A phenylalanine on a loop, with a second phenylalanine right beside it, gives a binder an oily patch to rest against on this target, a DUF952 domain-containing protein from Gammaproteobacteria. Every structure and binding outcome here was computed, and none was measured.

The target sequence: MKKLYHIVNKSELETILQTQEYTPASLGSEGFVHLAYYEQLQTIISQFFVAATGVCLLEIDPNKLNFEVKNEAPAGIENDGNLYPHLYGPLQTRAVSRVYELTIDSQGNFQEDELEVKLF

The starting design, a 65-residue minibinder: MDEEKFERGMEVIRALRRDDPDAYNDILIDYAQGAEIPELGFESQAEAKEFLREARRTIAEEDAQ

Predicted structure:
């Protein structure tokens, strides 16, 4: 199965990884956690993260999730005709396989740097 | 959105981006994830999100120069 990705602020990373279960605000307000496939990251980054700092990715193994992932029309970004993965429950942090920090330039190009973090 | 409201929103965003980049990043991440955001001086979530959609284009153009 393809890996999934979740964007987080670097300043929240330690808090997220210290718990077994992560519940971002969207789960309460919309009923699901926003995820993306790797090839969708460029679209997301180009829309709002140009030259941003402190942006991190959680790489997620879908085989370790406890709730359904549905590919649905995007929320929050402009509908580009593609479907984006929505996780209908809390994100189990044991499903996080890698964490990256992004370096994003003024044109929206990005490079991942893997962070050494303690994973479950 | 009228030009005056848009420019006031841009002043708020440029100040956040300059003075509190963690708060700016949180807003962008929340918006990209479809979550609620601060209203940024607008009257509703819908208006603030419409503003951010257009503000992205302006910021990207400025950063590309």
């Amino acid at each position: 199965m393809k890996k999934l990705y979740h964007i987080v602020n670097k300043s929240e990373l330690e808090t997220i990884l210290q718990t077994q279960e992560y519940t971002p605000a969207s789960l309460g307000s919309e009923g699901f956690v926003h995820l993306a496939y790797y090839e969708q990251l460029q679209t997301i980054i180009s829309q709002f993260f140009v030259a941003a700092t402190g942006v991190c990715l959680l790489e997620i193994d879908p085989n370790k999730l406890n709730f359904e992932v549905k590919n649905e029309a995007p929320a929050g970004i402009e509908n580009d005709g593609n479907l984006y993965p929505h996780l209908y429950g809390p994100l189990q942090t044991r499903a996080v396989s890698r964490v990256y920090e992004l370096t994003i330039d003024s044109q929206g190009n990005f490079q991942e740097d893997e962070l050494e973090v303690k994973l479950f | 959105m009228d030009e005056e409201k848009f420019e006031r929103g841009m002043e708020v965003i440029r100040a956040l981006r300059r003075d509190d980049p963690d708060a700016y990043n949180d807003i962008l991440i929340d918006y990209a994830q479809g979550a609620e955001i601060p209203e940024l001086g607008f009257e509703s979530q819908a208006e603030a999100k419409e503003f951010l959609r257009e503000a992205r284009r302006t910021i990207a153009e400025e950063d590309a120069q």

At the start, the binder's second helix laid L28, I29 and A32 against that phenylalanine, target F49, and Y31 against its neighbor F48. The same helix reached the target strand from H6 to N9. Each design was built on the best one so far, called the reference, and all swaps were in the binder.

## Design 1: Q33D, L52E, R56K

With Q33D, L52E and R56K in place, predicted binding was weaker than for the reference. Binder Q33 had hydrogen-bonded to target H6, H34 and the backbone of I7, while R56 had engaged target Q47 and F48. Binder L52 had no steady partner. The variant could not be placed reliably. Aspartate may be too short or too charged to replace glutamine, but any of the swaps could have contributed.

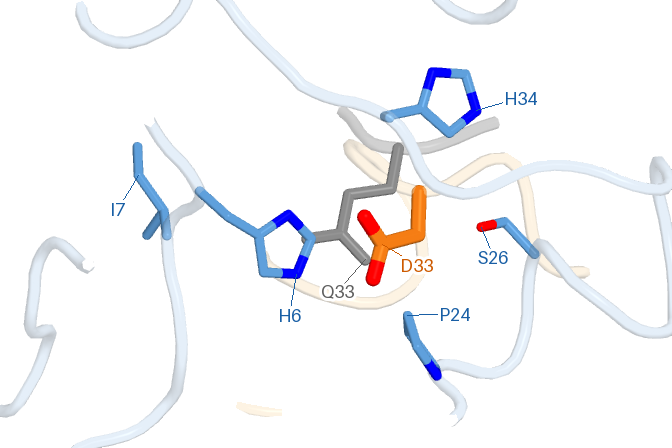
Q33D near target H6, I7 and H34, with the old side chain gray, the new one orange and target residues blue. Here and below, any dashes link polar atoms that lie close in one sampled model; the text counts only contacts that most of the models share.

## Design 2: A35G

With A35G, the binder was expected to bind just as tightly. This loop alanine had rested on target S26 and bonded through its backbone to target E30. Glycine only grazed that area, suggesting those contacts were worth little.

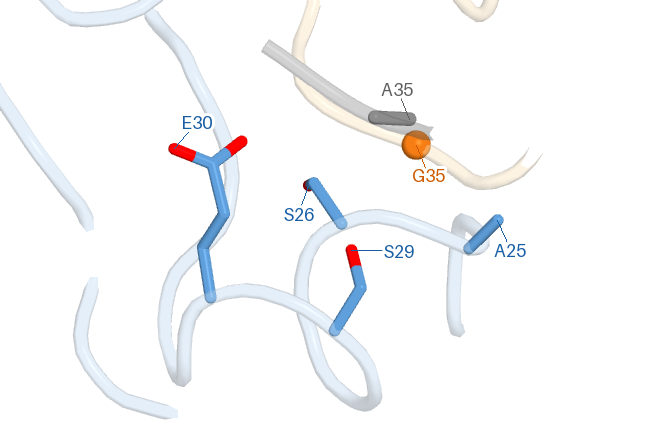
A35G beside target A25, S26, S29 and E30.

## Design 3: G34A, R56A, R57K

Carrying G34A, R56A and R57K, the binder formed a modelled interaction that matched the reference's. Alanine at 56 kept touching target F48 but lost Q47, and neither of the other new residues made steady contact. The binder shifted, giving up its bonds from Q33 to target H6 and I7, while its K49 gained a salt bridge to target E30. Gains and losses may have cancelled.

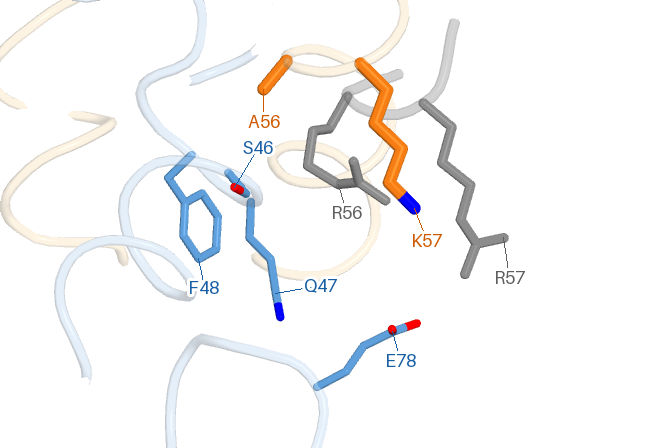
R56A and R57K with target S46, Q47, F48 and E78.

## Design 4: R56H

Applied to the reference, R56H was predicted to be binding-neutral. From the third helix, histidine reproduced arginine's hydrogen bond to the target Q47 backbone and its packing against Q47 and F48. A long, positively charged side chain seemed unnecessary here.

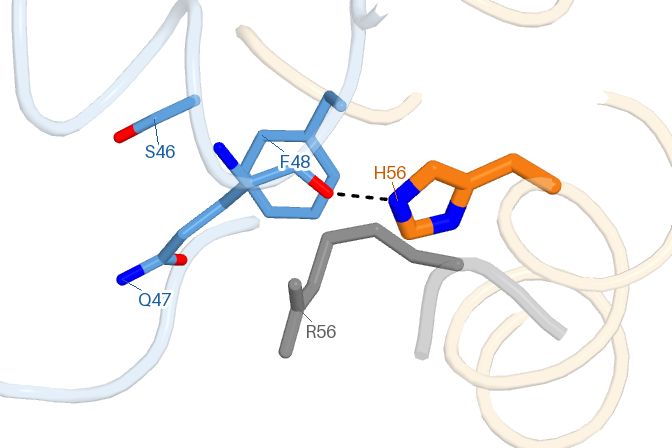
R56H next to target S46, Q47 and F48.

## Design 5: D26S

The swap D26S left the binder's computed hold neither tighter nor looser. Serine preserved this second-helix position's hydrogen bond to target N9 and removed a negative charge near target E12. Like charges repel, but this pairing apparently cost little.

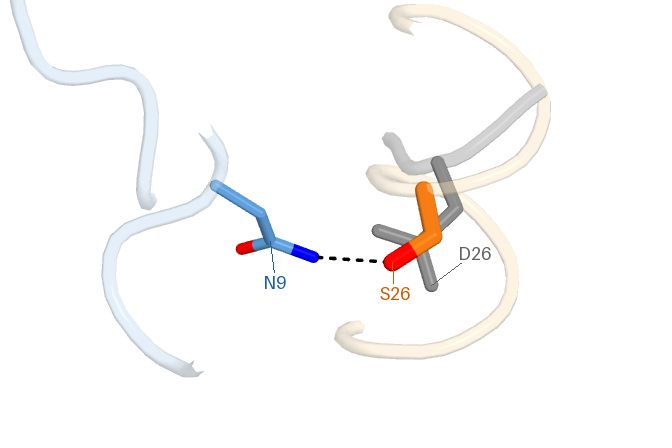
D26S beside target N9.

## Design 6: Q33Y

After Q33Y, the binder was predicted to bind as before. Tyrosine kept the bonds to target H34 and the I7 backbone, and leaned against target H6 where glutamine had hydrogen-bonded. Aromatic rings pack well on histidines, which may have made the trade even.

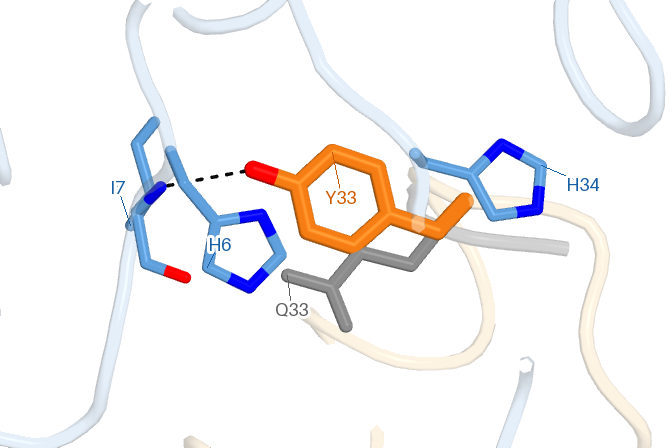
Q33Y among target H6, I7 and H34.

## Design 7: A32K

With A32K in place, modelled binding was weaker than for the reference. The small alanine had sat against target F49, and the lysine variant found no convincing placement. A long, charged side chain probably fits poorly against this greasy surface.

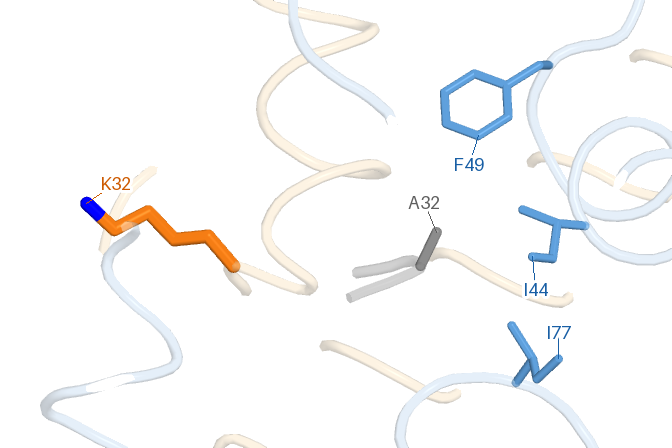
A32K, laid onto the earlier design's pose, with target I44, F49 and I77.

## Design 8: Q33R

With Q33R, the binder was expected to bind less tightly, and its position on the target became uncertain. Since tyrosine had been tolerated, bulk alone is an unlikely cause. Arginine's charge or reach may not suit the space by target H6 and H34.

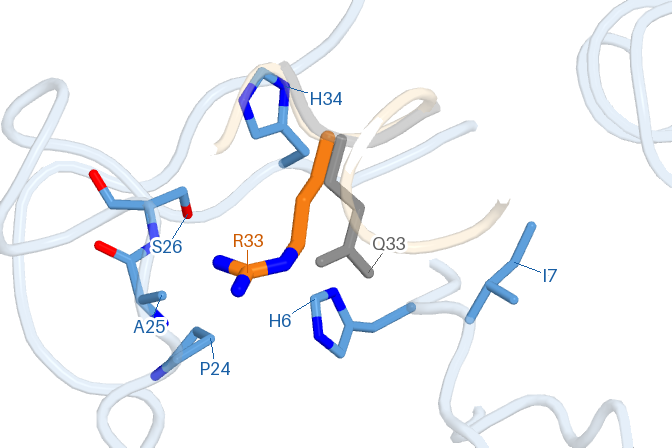
Q33R, laid onto the earlier design's pose, near target H6, I7 and H34.

## Design 9: D22R, Y31K, D63E

Carrying D22R, Y31K and D63E, the binder formed a weaker predicted interaction than the reference. Before, its D22 backbone had bonded to target N9, its Y31 had lain on target F48, and its D63 had brushed target A51. No dependable complex emerged afterward. Losing the aromatic pairing is one plausible cause, though this design did not isolate it.

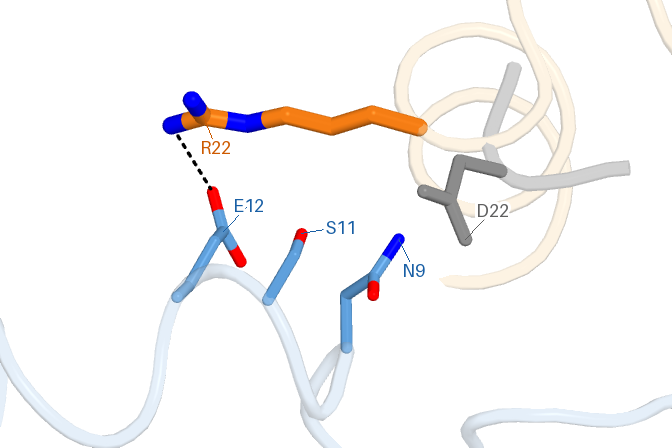
D22R near target N9, S11 and E12.

## Design 10: D22S, N25S, G34R

Applied to the reference, D22S, N25S and G34R were predicted to disfavor binding. The variant had no trustworthy pose. Serine may fall short of the target T53 backbone, to which binder N25 had bonded, or arginine may crowd the loop position glycine had occupied. The swap at 22, beside target N9, could also have mattered.

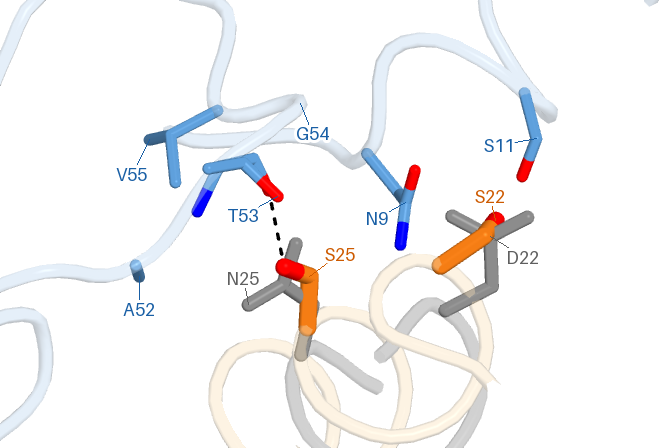
N25S and D22S with target N9, S11, T53 and V55.

## Design 11: A35I

The swap A35I made the modelled grip neither tighter nor looser. Isoleucine spread across target A25, S26 and E30, but binder Q33 lost its hydrogen bonds to target H6 and I7, perhaps offsetting the added packing. The starting design remained the reference.

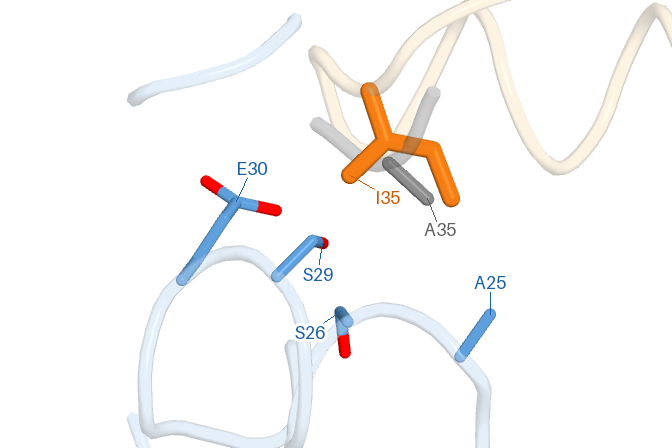
A35I beside target A25, S26, S29 and E30.

## Design 12: N25I, E36K, E39T

After N25I, E36K and E39T, the binder was predicted to bind tighter, and it became the reference. Position 25 exchanged its bond to the target T53 backbone for packing against target N9. In the binder's loop, K36 skimmed target S29 and T39 had no steady partner. The new packing may have helped, as may shedding negative charge near a target surface bearing E30, but the credit cannot be divided.

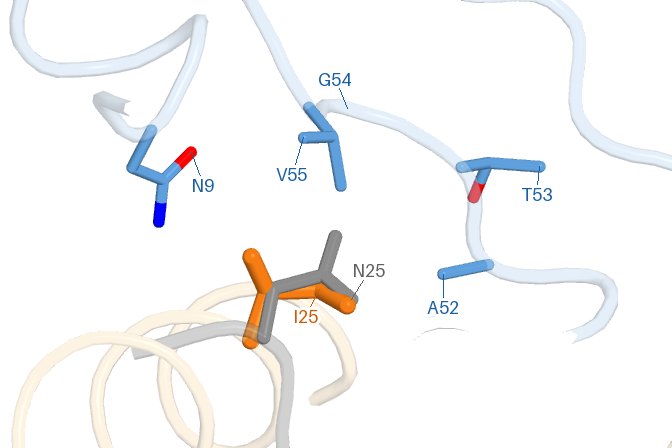
N25I near target N9, T53 and V55.

## Design 13: A35G

With A35G in place, computed binding was about the same as for the new reference. Alanine's packing on target A25 and S26 gave way to faint contact with S29 and E30, while binder Q33 recovered its bond to target H6. The swap was not kept.

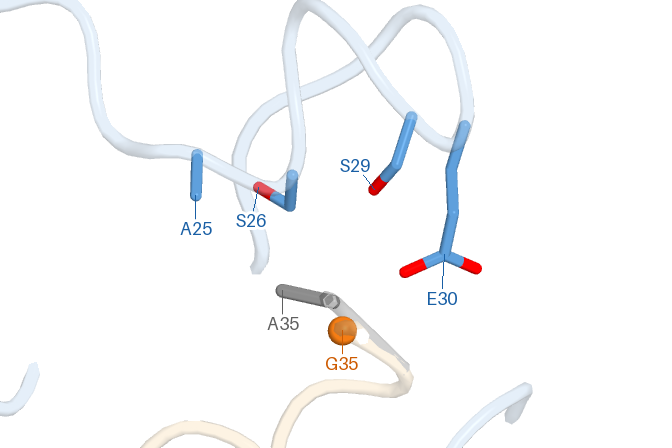
A35G with target A25, S26, S29 and E30.

## Design 14: I37P

With I37P, the binder was expected to bind far more tightly, and the swap was carried forward. Neither residue at this loop position made steady contact with the target. Elsewhere, binder Q33 settled against target I7, and binder K49 reached target F48 and bonded to the G76 backbone, while contacts with target S11 and V50 disappeared. Proline restricts the backbone, so it may have set the loop in a shape that presented the flanking helices better.

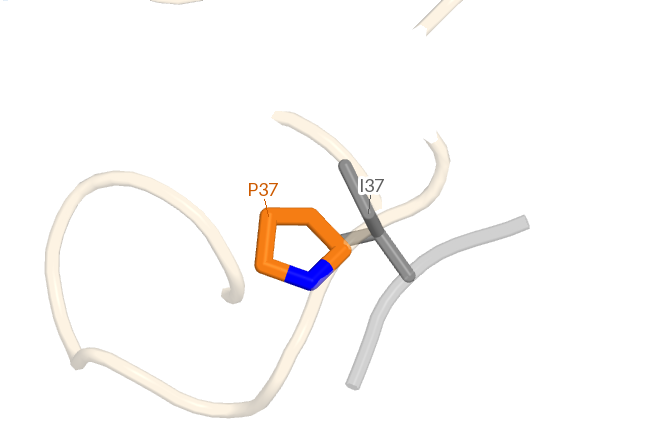
I37P, with no target residue close enough to draw.

## Design 15: Y31D

Carrying Y31D, the binder formed a weaker modelled interaction than the reference. Aspartate still touched target F48, but a small, charged group is probably a poor substitute for a ring there. Binder K49 also lost target F48 and G76, and fresh contacts from binder R56 and A60 apparently did not compensate.

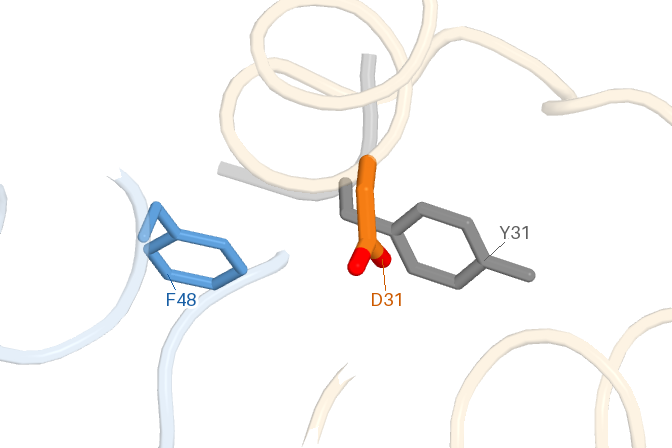
Y31D beside target F48.

## Design 16: I59R

Applied to the reference, I59R was predicted to disfavor binding heavily. This third-helix isoleucine had only brushed target V50, and arginine found no steady partner. Binder Q33 stopped packing on target I7, but the contacts do not explain so large a drop. The isoleucine might support the binder's own fold.

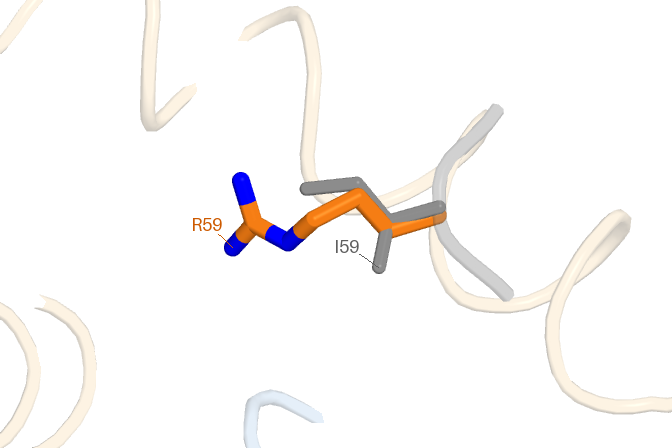
I59R, with the old binder laid onto the new pose and no target residue close enough to draw.

## Design 17: A35G

The swap A35G tightened the binder's predicted hold and was kept. Both alanine and glycine only skimmed target A25, S26 and S29, and glycine lost a faint touch on E30, so the contacts offer little explanation. Because this swap had been neutral before I37P, glycine's backbone freedom may specifically suit the proline-containing loop.

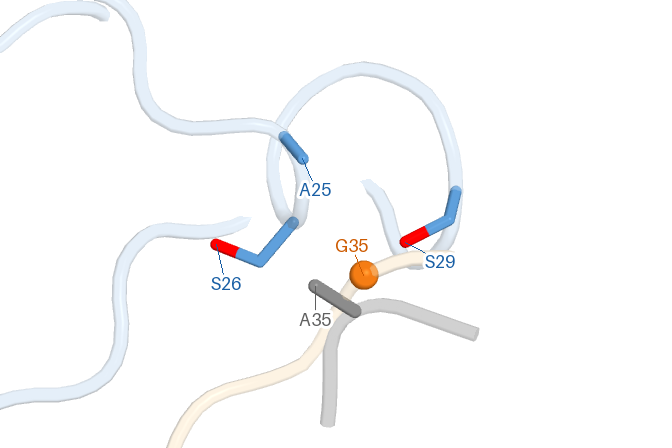
A35G near target A25, S26 and S29.

## What this target wants

Design 17 was the best overall, carrying N25I, A35G, E36K, I37P and E39T. It was predicted to bind far better than the start, with a confidently modelled interface.

Its sequence: MDEEKFERGMEVIRALRRDDPDAYIDILIDYAQGGKPPTLGFESQAEAKEFLREARRTIAEEDAQ

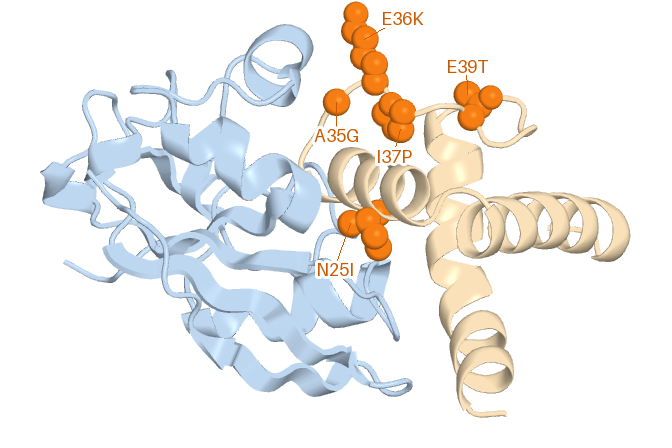
The whole final complex, target pale blue and binder pale orange, with side chains that differ from the start as orange spheres.

The predictions favored a largely nonpolar helix face: binder L28, I29 and a small A32 against target F49, an aromatic Y31 against F48, and I25 against N9, T53 and V55. At binder position 33, uncharged glutamine or tyrosine could bond to the target I7 backbone and rest on H34. At 26, aspartate or serine could bond to target N9. On the binder's third helix, K49 reached target F48 and G76, while position 56 tolerated change.

The predictions also favored residues that hardly met the target: proline at binder position 37, glycine at 35 once that proline was present, and isoleucine at 59. What they argued against most clearly was charge in place of a neutral side chain, namely aspartate at 31, lysine at 32, and arginine at 33 or 59.